# Replacements in a minibinder against a polymerase nucleotidyl transferase domain-containing protein

Target, a polymerase nucleotidyl transferase domain-containing protein: MAAADEILSSIKSQVLAVVPGAKVLLFGSRAYGVPTSESDWDILILTEQPVDSAIKKNIHTNLFPLSVKIGAFINTLTVQKDDWENNPSYYSLHQTVKSRMVQA

Starting minibinder: SEVQKALKEFVKKMKELIKDSEQAREVIEAFEEYTKKNTNPRTIIRYLKQLEEIFDDEEFREARRAVEAEIKILKAMQQ

In silico complex, binder last:
């Protein structure tokens, strides 16, 4: 119980080290499903700045040791806030996660 | 085991390939600690695919190629 909140806080800290000011949200089974200890951590990262491959790589690099430590995979989706709100590619995911995400 | 032997050789090679990068060394050391207790090829391959992304850089071209080769080796062992 306390471990899940601490893990999410740790994920947030590692992400913000790469993209200060980003909003970090948990979705998927750990947010609104029935997770096991091995269930993935599905993380949405909403950035102020444009997203490039360097940002994505650096986020994965920072999260890798944490993923190993907690014994579960951390999957990230990194999207610029305006892109998330306005790009039709994300409309289906919007409906799936609507209001059920947990802000880290 | 055969998987453990392959992973030990891989980790040794990776440490040689990345020895000038402190951040890359931290990543490989975390992977090494994981493999000491976990030899499930499916889970290991998922972590190796993350390493492919992390080392997707000109500086780490040889390290990335070593990761790609290890994935192929472990996939062959699943048969």
């Amino acid at each position: 119980m306390a471990a899940a909140d601490e893990i999410l806080s740790s994920i947030k800290s590692q992400v913000l080290a790469v993209v200060p000011g980003a909003k970090v949200l948990l979705f998927g089974s750990r947010a609104y499903g029935v997770p096991t200890s091995e269930s993935d951590w599905d993380i949405l990262i909403l950035t102020e700045q444009p997203v490039d491959s360097a940002i994505k790589k650096n986020i994965h690099t920072n999260l890798f040791p944490l993923s190993v430590k907690i014994g579960a995979f951390i999957n990230t989706l990194t999207v610029q806030k305006d892109d998330w709100e306005n790009n039709p590619s994300y409309y289906s995911l919007h409906q799936t996660v609507k209001s059920r995400m947990v802000q880290a | 085991s055969e998987v453990q032997k392959a992973l030990k050789e891989f980790v040794k090679k990776m440490k040689e390939l990345i020895k000038d990068s402190e951040q890359a060394r931290e990543v490989i050391e975390a992977f090494e600690e994981y493999t000491k207790k976990n030899t499930n090829p499916r889970t290991i391959i998922r972590y190796l695919k993350q390493l492919e992304e992390i080392f997707d850089d000109e500086e780490f071209r040889e390290a990335r190629r070593a990761v790609e080769a290890e994935i192929k080796i472990l996939k062959a062992m699943q048969q």

Every structure and binding outcome described here was computed, not measured.

## Y47A/E53I

Y47A/E53I increased predicted affinity over the starting design. In binder helix 3, Tyr47 had touched the target's Phe64, Val68 and Phe73 and hydrogen-bonded to Ser67, whereas alanine kept only Phe64. Ile53 traded glutamate's hydrogen bond to target His60 for packing, and binder Glu33 reached Val68. Less crowding or a better nonpolar fit may have helped. Both replacements were kept, making this the baseline.

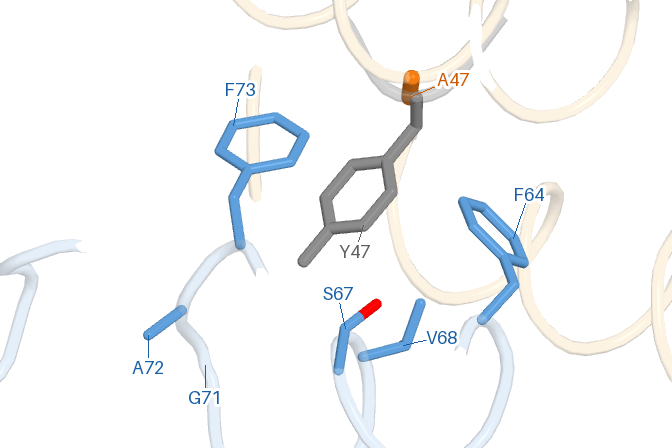
Y47A near target Phe64, Ser67, Val68 and Phe73, with the old side chain gray, the new one orange and target residues blue. In every panel, a dashed line is a polar contact in that particular model; the text follows the consensus of the predictions, so the two can differ.

## E26T/I53Y

E26T/I53Y was predicted to be damaging, so the baseline stood. In binder helix 2, Glu26 had rested against target Pro65, which the shorter threonine hardly reached. Tyr53 still lay against the target's His60. Either the weakened proline contact or the bulkier ring could have been responsible.

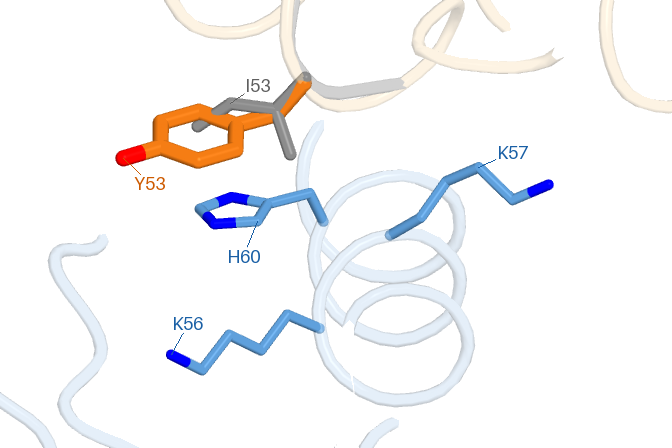
I53Y beside target Lys56, Lys57 and His60.

## E26R/F31Q

With E26R/F31Q, predicted affinity decreased sharply. Binder Arg26 reversed the charge and only grazed target Pro65. Gln31, also in helix 2, still touched the target's Phe64, but a polar amide is probably a poor substitute for a phenyl ring against that hydrophobic side chain.

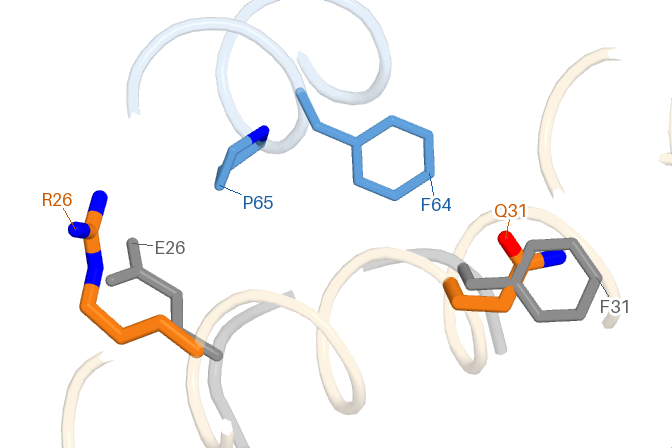
F31Q and E26R with target Phe64 and Pro65.

## L51I/I53F

Predicted affinity fell with L51I/I53F. These helix 3 positions kept their respective target partners, Phe64 and His60, but the surroundings shifted. Binder Val27 moved from Phe64 to Thr61, Ala30 left Val68, and Gln23 lost its hydrogen bond to Asn62. New hydrogen bonds from binder Gln50 to Asn75 and the Ile74 backbone apparently did not compensate.

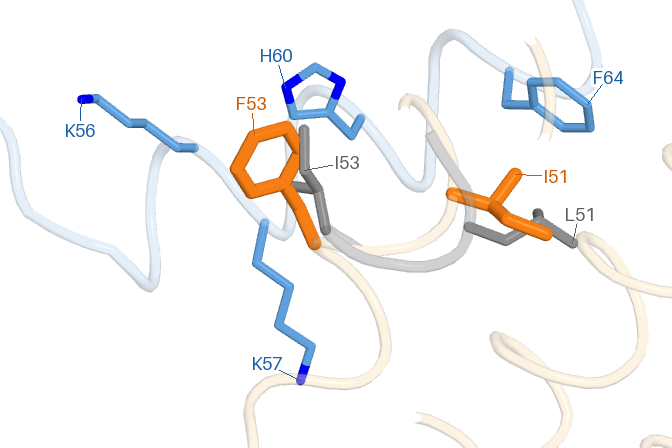
I53F and L51I near target Lys57, His60 and Phe64.

## R46I/I54S

R46I/I54S was predicted to be severely damaging and gave no reliable binding pose. In helix 3 of the baseline, Arg46 formed a salt bridge with target Asp40 and leaned on Phe73, while Ile54 nestled among the target's His60, Thr61 and Phe64. Isoleucine cannot supply the charge, and serine offers little nonpolar surface, so both replacements plausibly hurt.

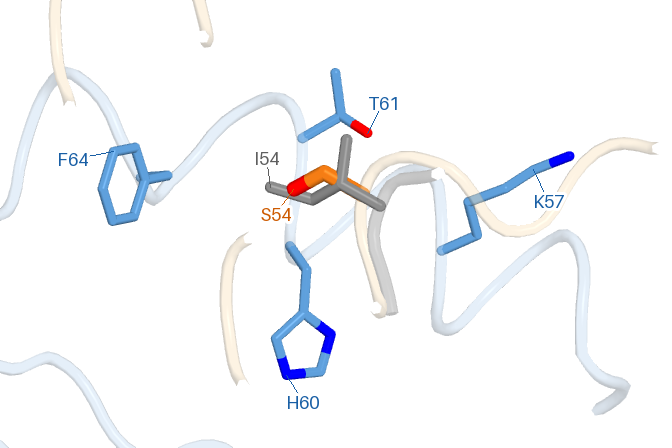
I54S overlaid on the baseline pose, with target His60, Thr61 and Phe64.

## Q23M/A47L

Q23M/A47L decreased predicted affinity. In binder helix 2, Met23 retained glutamine's contact with target Thr61 but not its hydrogen bond to Asn62. Leu47 reached the target's Phe73 as well as Phe64, yet binder Glu33 lost Val68. That contact had appeared when position 47 shrank, hinting that bulk here holds helix 2 away.

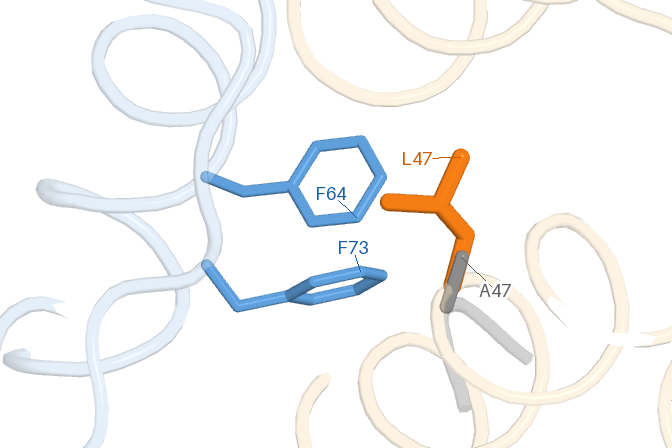
A47L with target Phe64 and Phe73.

## Y34F/R46Y

A large decrease in predicted affinity followed Y34F/R46Y. Phe34, in binder helix 2, added target Phe73 to the existing Val68 contact, and Val27 shifted from Phe64 to Thr61. Binder Tyr46 stayed on Phe73 and hydrogen-bonded to Asn75, but the Asp40 salt bridge was gone. A neutral hydrogen bond may have been a poor exchange for the charge pair.

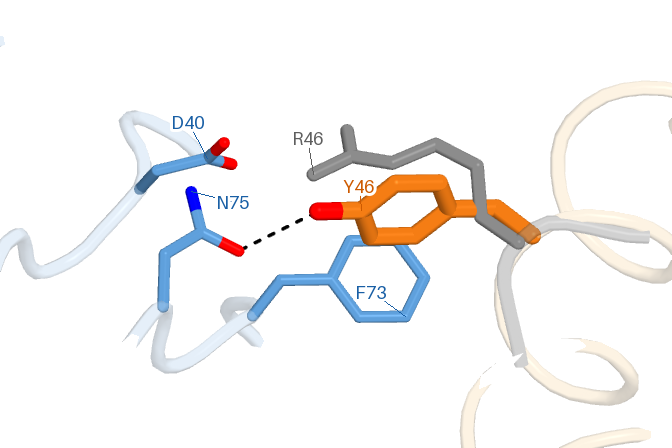
R46Y among target Asp40, Phe73 and Asn75.

## Y34F/A76G

Y34F/A76G was predicted to be advantageous and became the baseline. Without the hydroxyl, binder Phe34 again touched both Val68 and Phe73, a nonpolar target patch suited to a plain aromatic ring. Position 76, in helix 4, had no lasting target contact before or after. Y34F is thus the likelier contributor, though it was not tested alone, and R46Y the likely problem in the preceding variant.

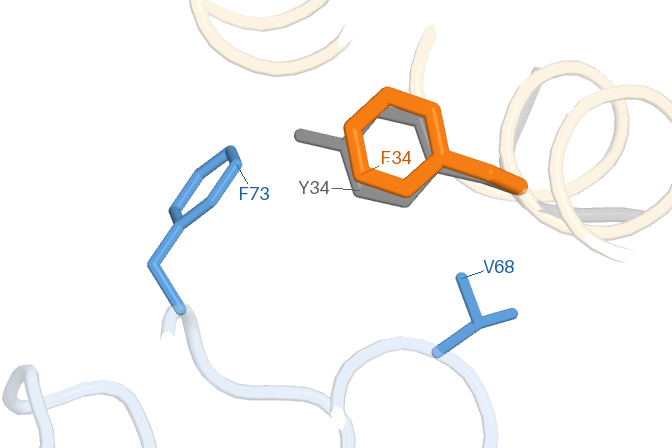
Y34F against target Val68 and Phe73.

## R46Q/L51I

R46Q/L51I lowered predicted affinity steeply. Binder Gln46 kept target Phe73 but lost the Asp40 salt bridge. Although Ile51 still touched Phe64, binder Gln50 and Ile54 slipped off that ring, and Gln23 lost its bond to Asn62. New contacts with the target's Thr61, Phe73 and Ile74 seemingly could not offset this. Both variants containing L51I disturbed packing around Phe64, perhaps through isoleucine's branching near the backbone.

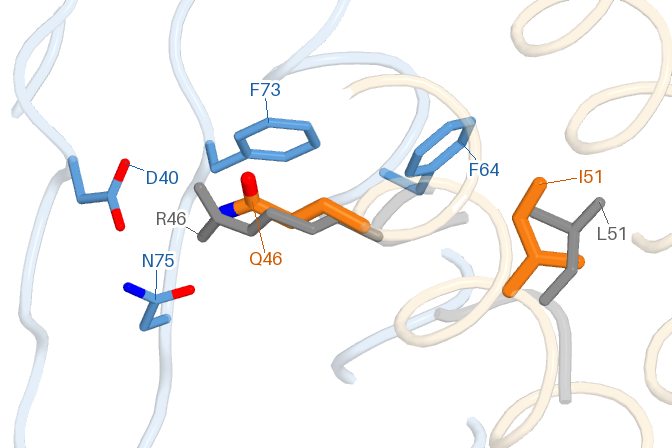
R46Q and L51I with target Asp40, Phe64 and Phe73.

## Q23D/F31Y

Q23D/F31Y was predicted to be tolerated, without displacing the baseline. Binder Asp23 lost the bond to target Asn62 and scarcely met Thr61, which Val27 now touched. Tyr31 preserved aromatic packing on the target's Phe64. The Asn62 bond therefore looked dispensable, pointing toward Leu47 as the trouble in Q23M/A47L.

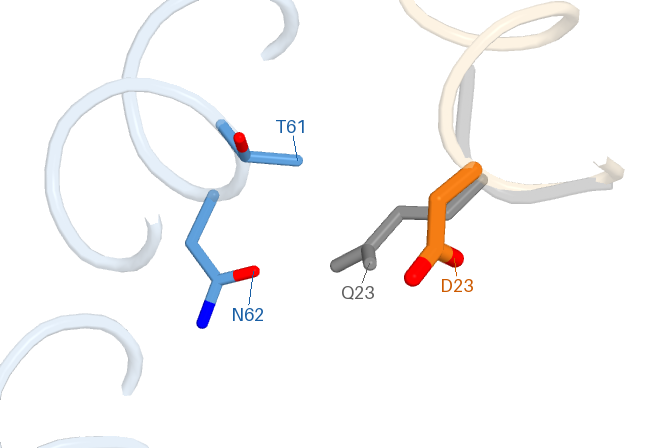
Q23D beside target Thr61 and Asn62.

## E26D/I54L

For E26D/I54L, predicted affinity dropped greatly, and no dependable pose emerged. Aspartate shortens the binder side chain that lay on target Pro65, while leucine reshapes the one fitted among His60, Thr61 and Phe64. Charge and hydrophobicity were conserved, so reach or shape may matter at one or both sites.

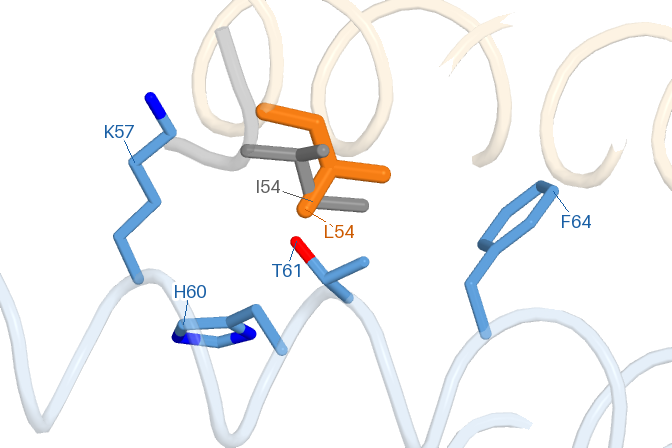
I54L superimposed on the baseline pose near target His60, Thr61 and Phe64.

## F31L/F34Y

The F31L/F34Y variant was predicted to be damaging. Binder Leu31 still met target Phe64, though without an aromatic face. Restoring Tyr34 kept Val68 but gave up Phe73, and binder Thr43 lost Phe73 too, consistent with the hydroxyl being unwelcome near that ring.

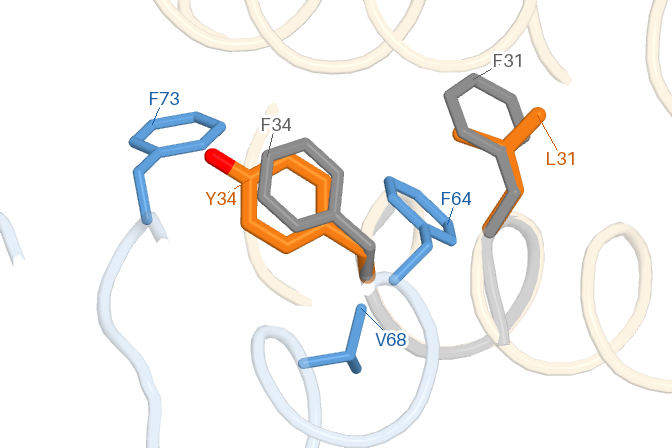
F34Y and F31L with target Phe64, Val68 and Phe73.

## E26R/R46M

E26R/R46M brought a major decrease in predicted affinity. Binder Arg26 again made little contact with target Pro65. Met46 preserved packing on Phe73 but could not pair with Asp40, suggesting that a long side chain alone does not replace arginine, although E26R may share the blame.

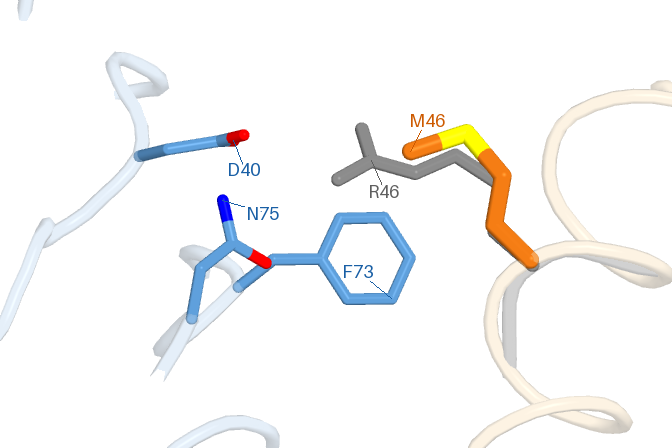
R46M near target Asp40, Phe73 and Asn75.

## Q23T/K72R

Predicted affinity was essentially unchanged by Q23T/K72R, and the baseline was retained. Binder Thr23 only brushed target Thr61 and made no bond to Asn62, again suggesting a permissive position. In helix 4, neither lysine nor arginine at 72 engaged the target consistently.

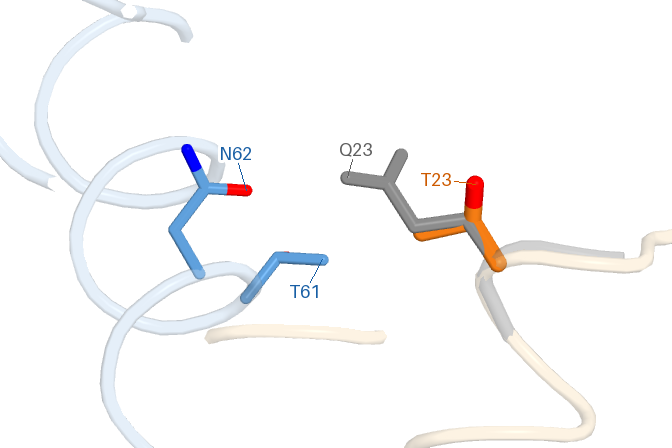
Q23T next to target Thr61 and Asn62.

## F34A/I53Y

F34A/I53Y was predicted to be strongly damaging. Binder Ala34 kept target Val68 but could not reach Phe73, and Ala47 lost Phe64. Tyr53 lay against the target's His60 and Lys57 and hydrogen-bonded to the latter's backbone, while binder Arg46 gained Asn75 and Gln50 gained Phe73. These additions apparently counted for less than the lost hydrophobic packing.

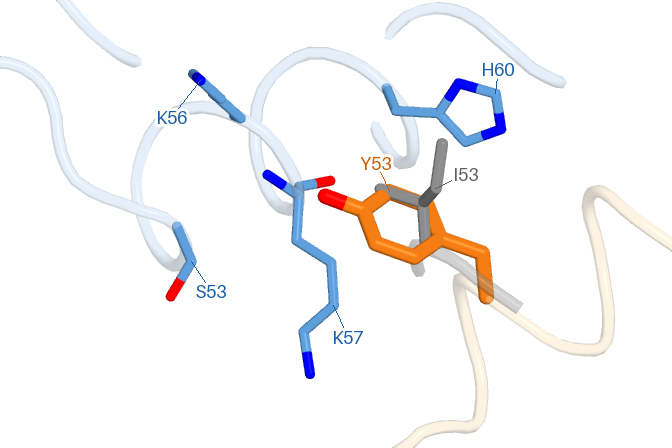
I53Y with target Ser53, Lys56, Lys57 and His60.

## V3A/F34A

V3A/F34A decreased predicted affinity. Position 3, in binder helix 1, had no persistent target contact either way. Ala34 again lost target Phe73, and Arg46 again bonded to Asn75. The milder decline than with F34A/I53Y suggests that Tyr53 carried its own cost, provided V3A did little.

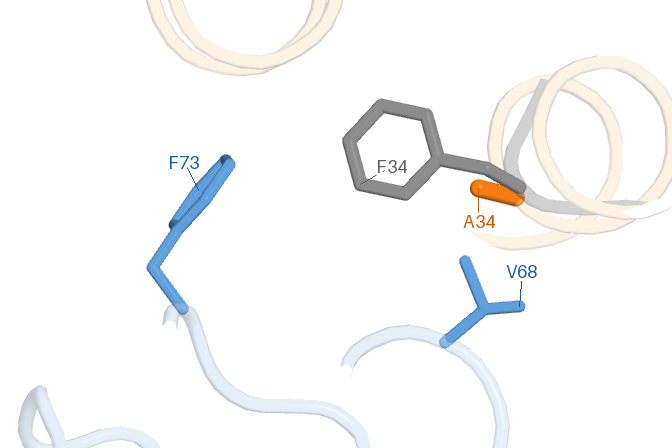
F34A facing target Val68 and Phe73.

## Q50F/I54N

With Q50F/I54N, predicted affinity fell drastically and the binder could not be placed with confidence. In the baseline, its Gln50 hydrogen-bonded to target His60 and lay against Phe64. Phenylalanine cannot make that bond, and Asn54 would put a polar amide where isoleucine had packed against His60, Thr61 and Phe64.

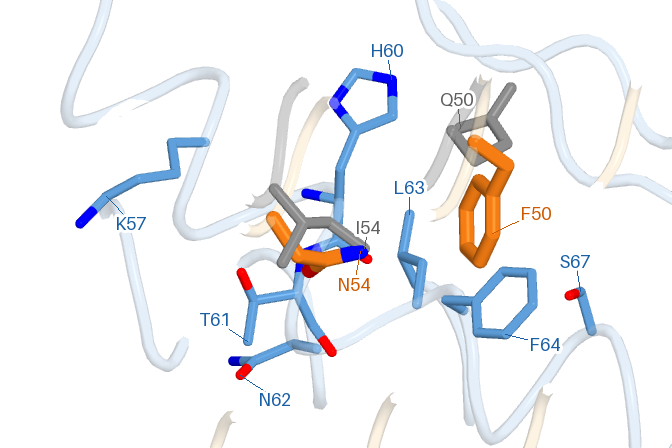
Q50F and I54N placed on the baseline pose, with target His60, Thr61 and Phe64.

## T43I/R46T

T43I/R46T was predicted to be damaging. Both helix 3 positions still touched target Phe73, now joined by binder Ala47, but the Asp40 salt bridge disappeared. The decrease was smaller than in other variants lacking Arg46, possibly because the more hydrophobic Ile43 partly compensated.

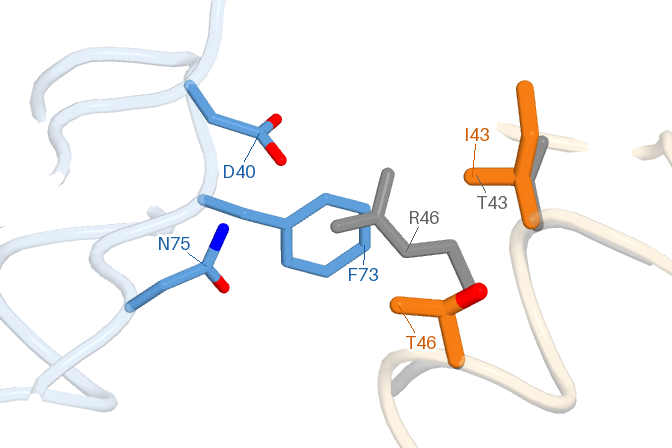
R46T and T43I near target Asp40, Phe73 and Asn75.

## V27W/T43A

V27W/T43A caused a large decrease in predicted affinity. In binder helix 2, Val27 had only skimmed target Thr61 and Phe64. Tryptophan settled on Thr61, while binder Gln23 lost Thr61 and Asn62 and Ala30 lost Pro65, as if the large ring had pushed the helix aside. Ala43 still touched the target's Phe73, and the binder's Asp56 backbone gained a hydrogen bond to Lys57.

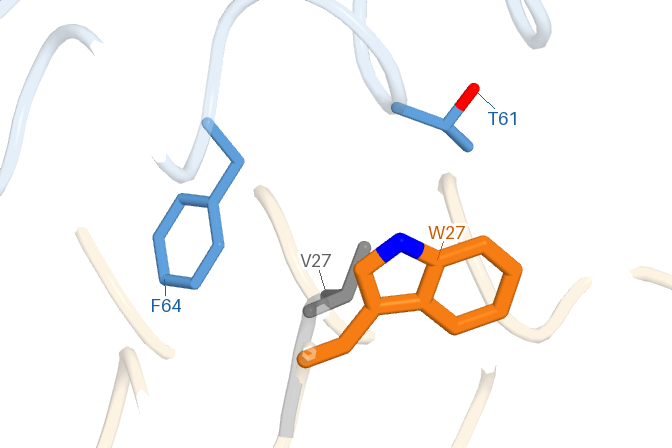
V27W beside target Thr61 and Phe64.

## The resulting design

The best design combined Y34F/Y47A/E53I/A76G, with a confidently modelled interface and much higher predicted affinity than the start.

Final sequence: SEVQKALKEFVKKMKELIKDSEQAREVIEAFEEFTKKNTNPRTIIRALKQLEIIFDDEEFREARRAVEAEIKILKGMQQ

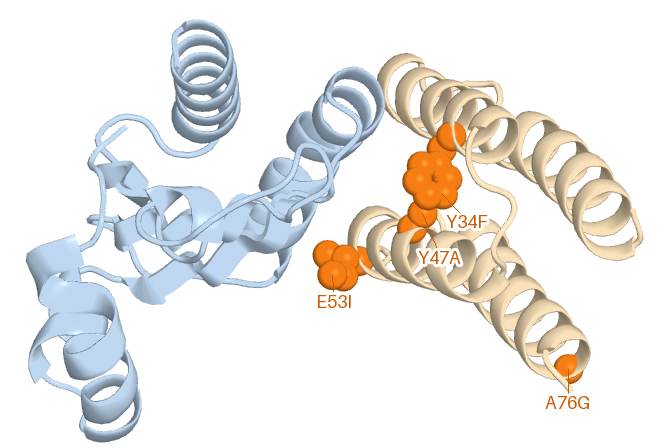
The final complex, with the target pale blue, the binder pale orange and side chains that differ from the start as orange spheres.

## What this target wants from a binder

The predictions favored close nonpolar packing from binder helices 2 and 3 around target Phe64. That ring was surrounded by the binder's Ala30, Phe31, Ala47, Gln50, Leu51 and Ile54. The preferred pattern was an aromatic at 31, a small residue at 47, leucine at 51 and isoleucine at 54. Binder Phe34 bridged target Val68 and Phe73, with Thr43 also on Phe73, and Ile53 suited His60.

Among the charged and polar residues, the predictions favored keeping binder Arg46 paired with target Asp40, Glu26 against Pro65 and Gln50 bonded to His60. Binder Asp57 also formed a salt bridge with target Lys57 but was never varied. Position 23 accepted aspartate or threonine.

Every variant that replaced binder Glu26, Arg46 or Ile54 had lower predicted affinity, and the pose became uncertain whenever Ile54 changed. The predictions also disfavored aromatics at 53, tryptophan at 27, isoleucine at 51 and alanine at 34. Since all replacements came in pairs, these preferences remain inferences, firmest where several variants agreed.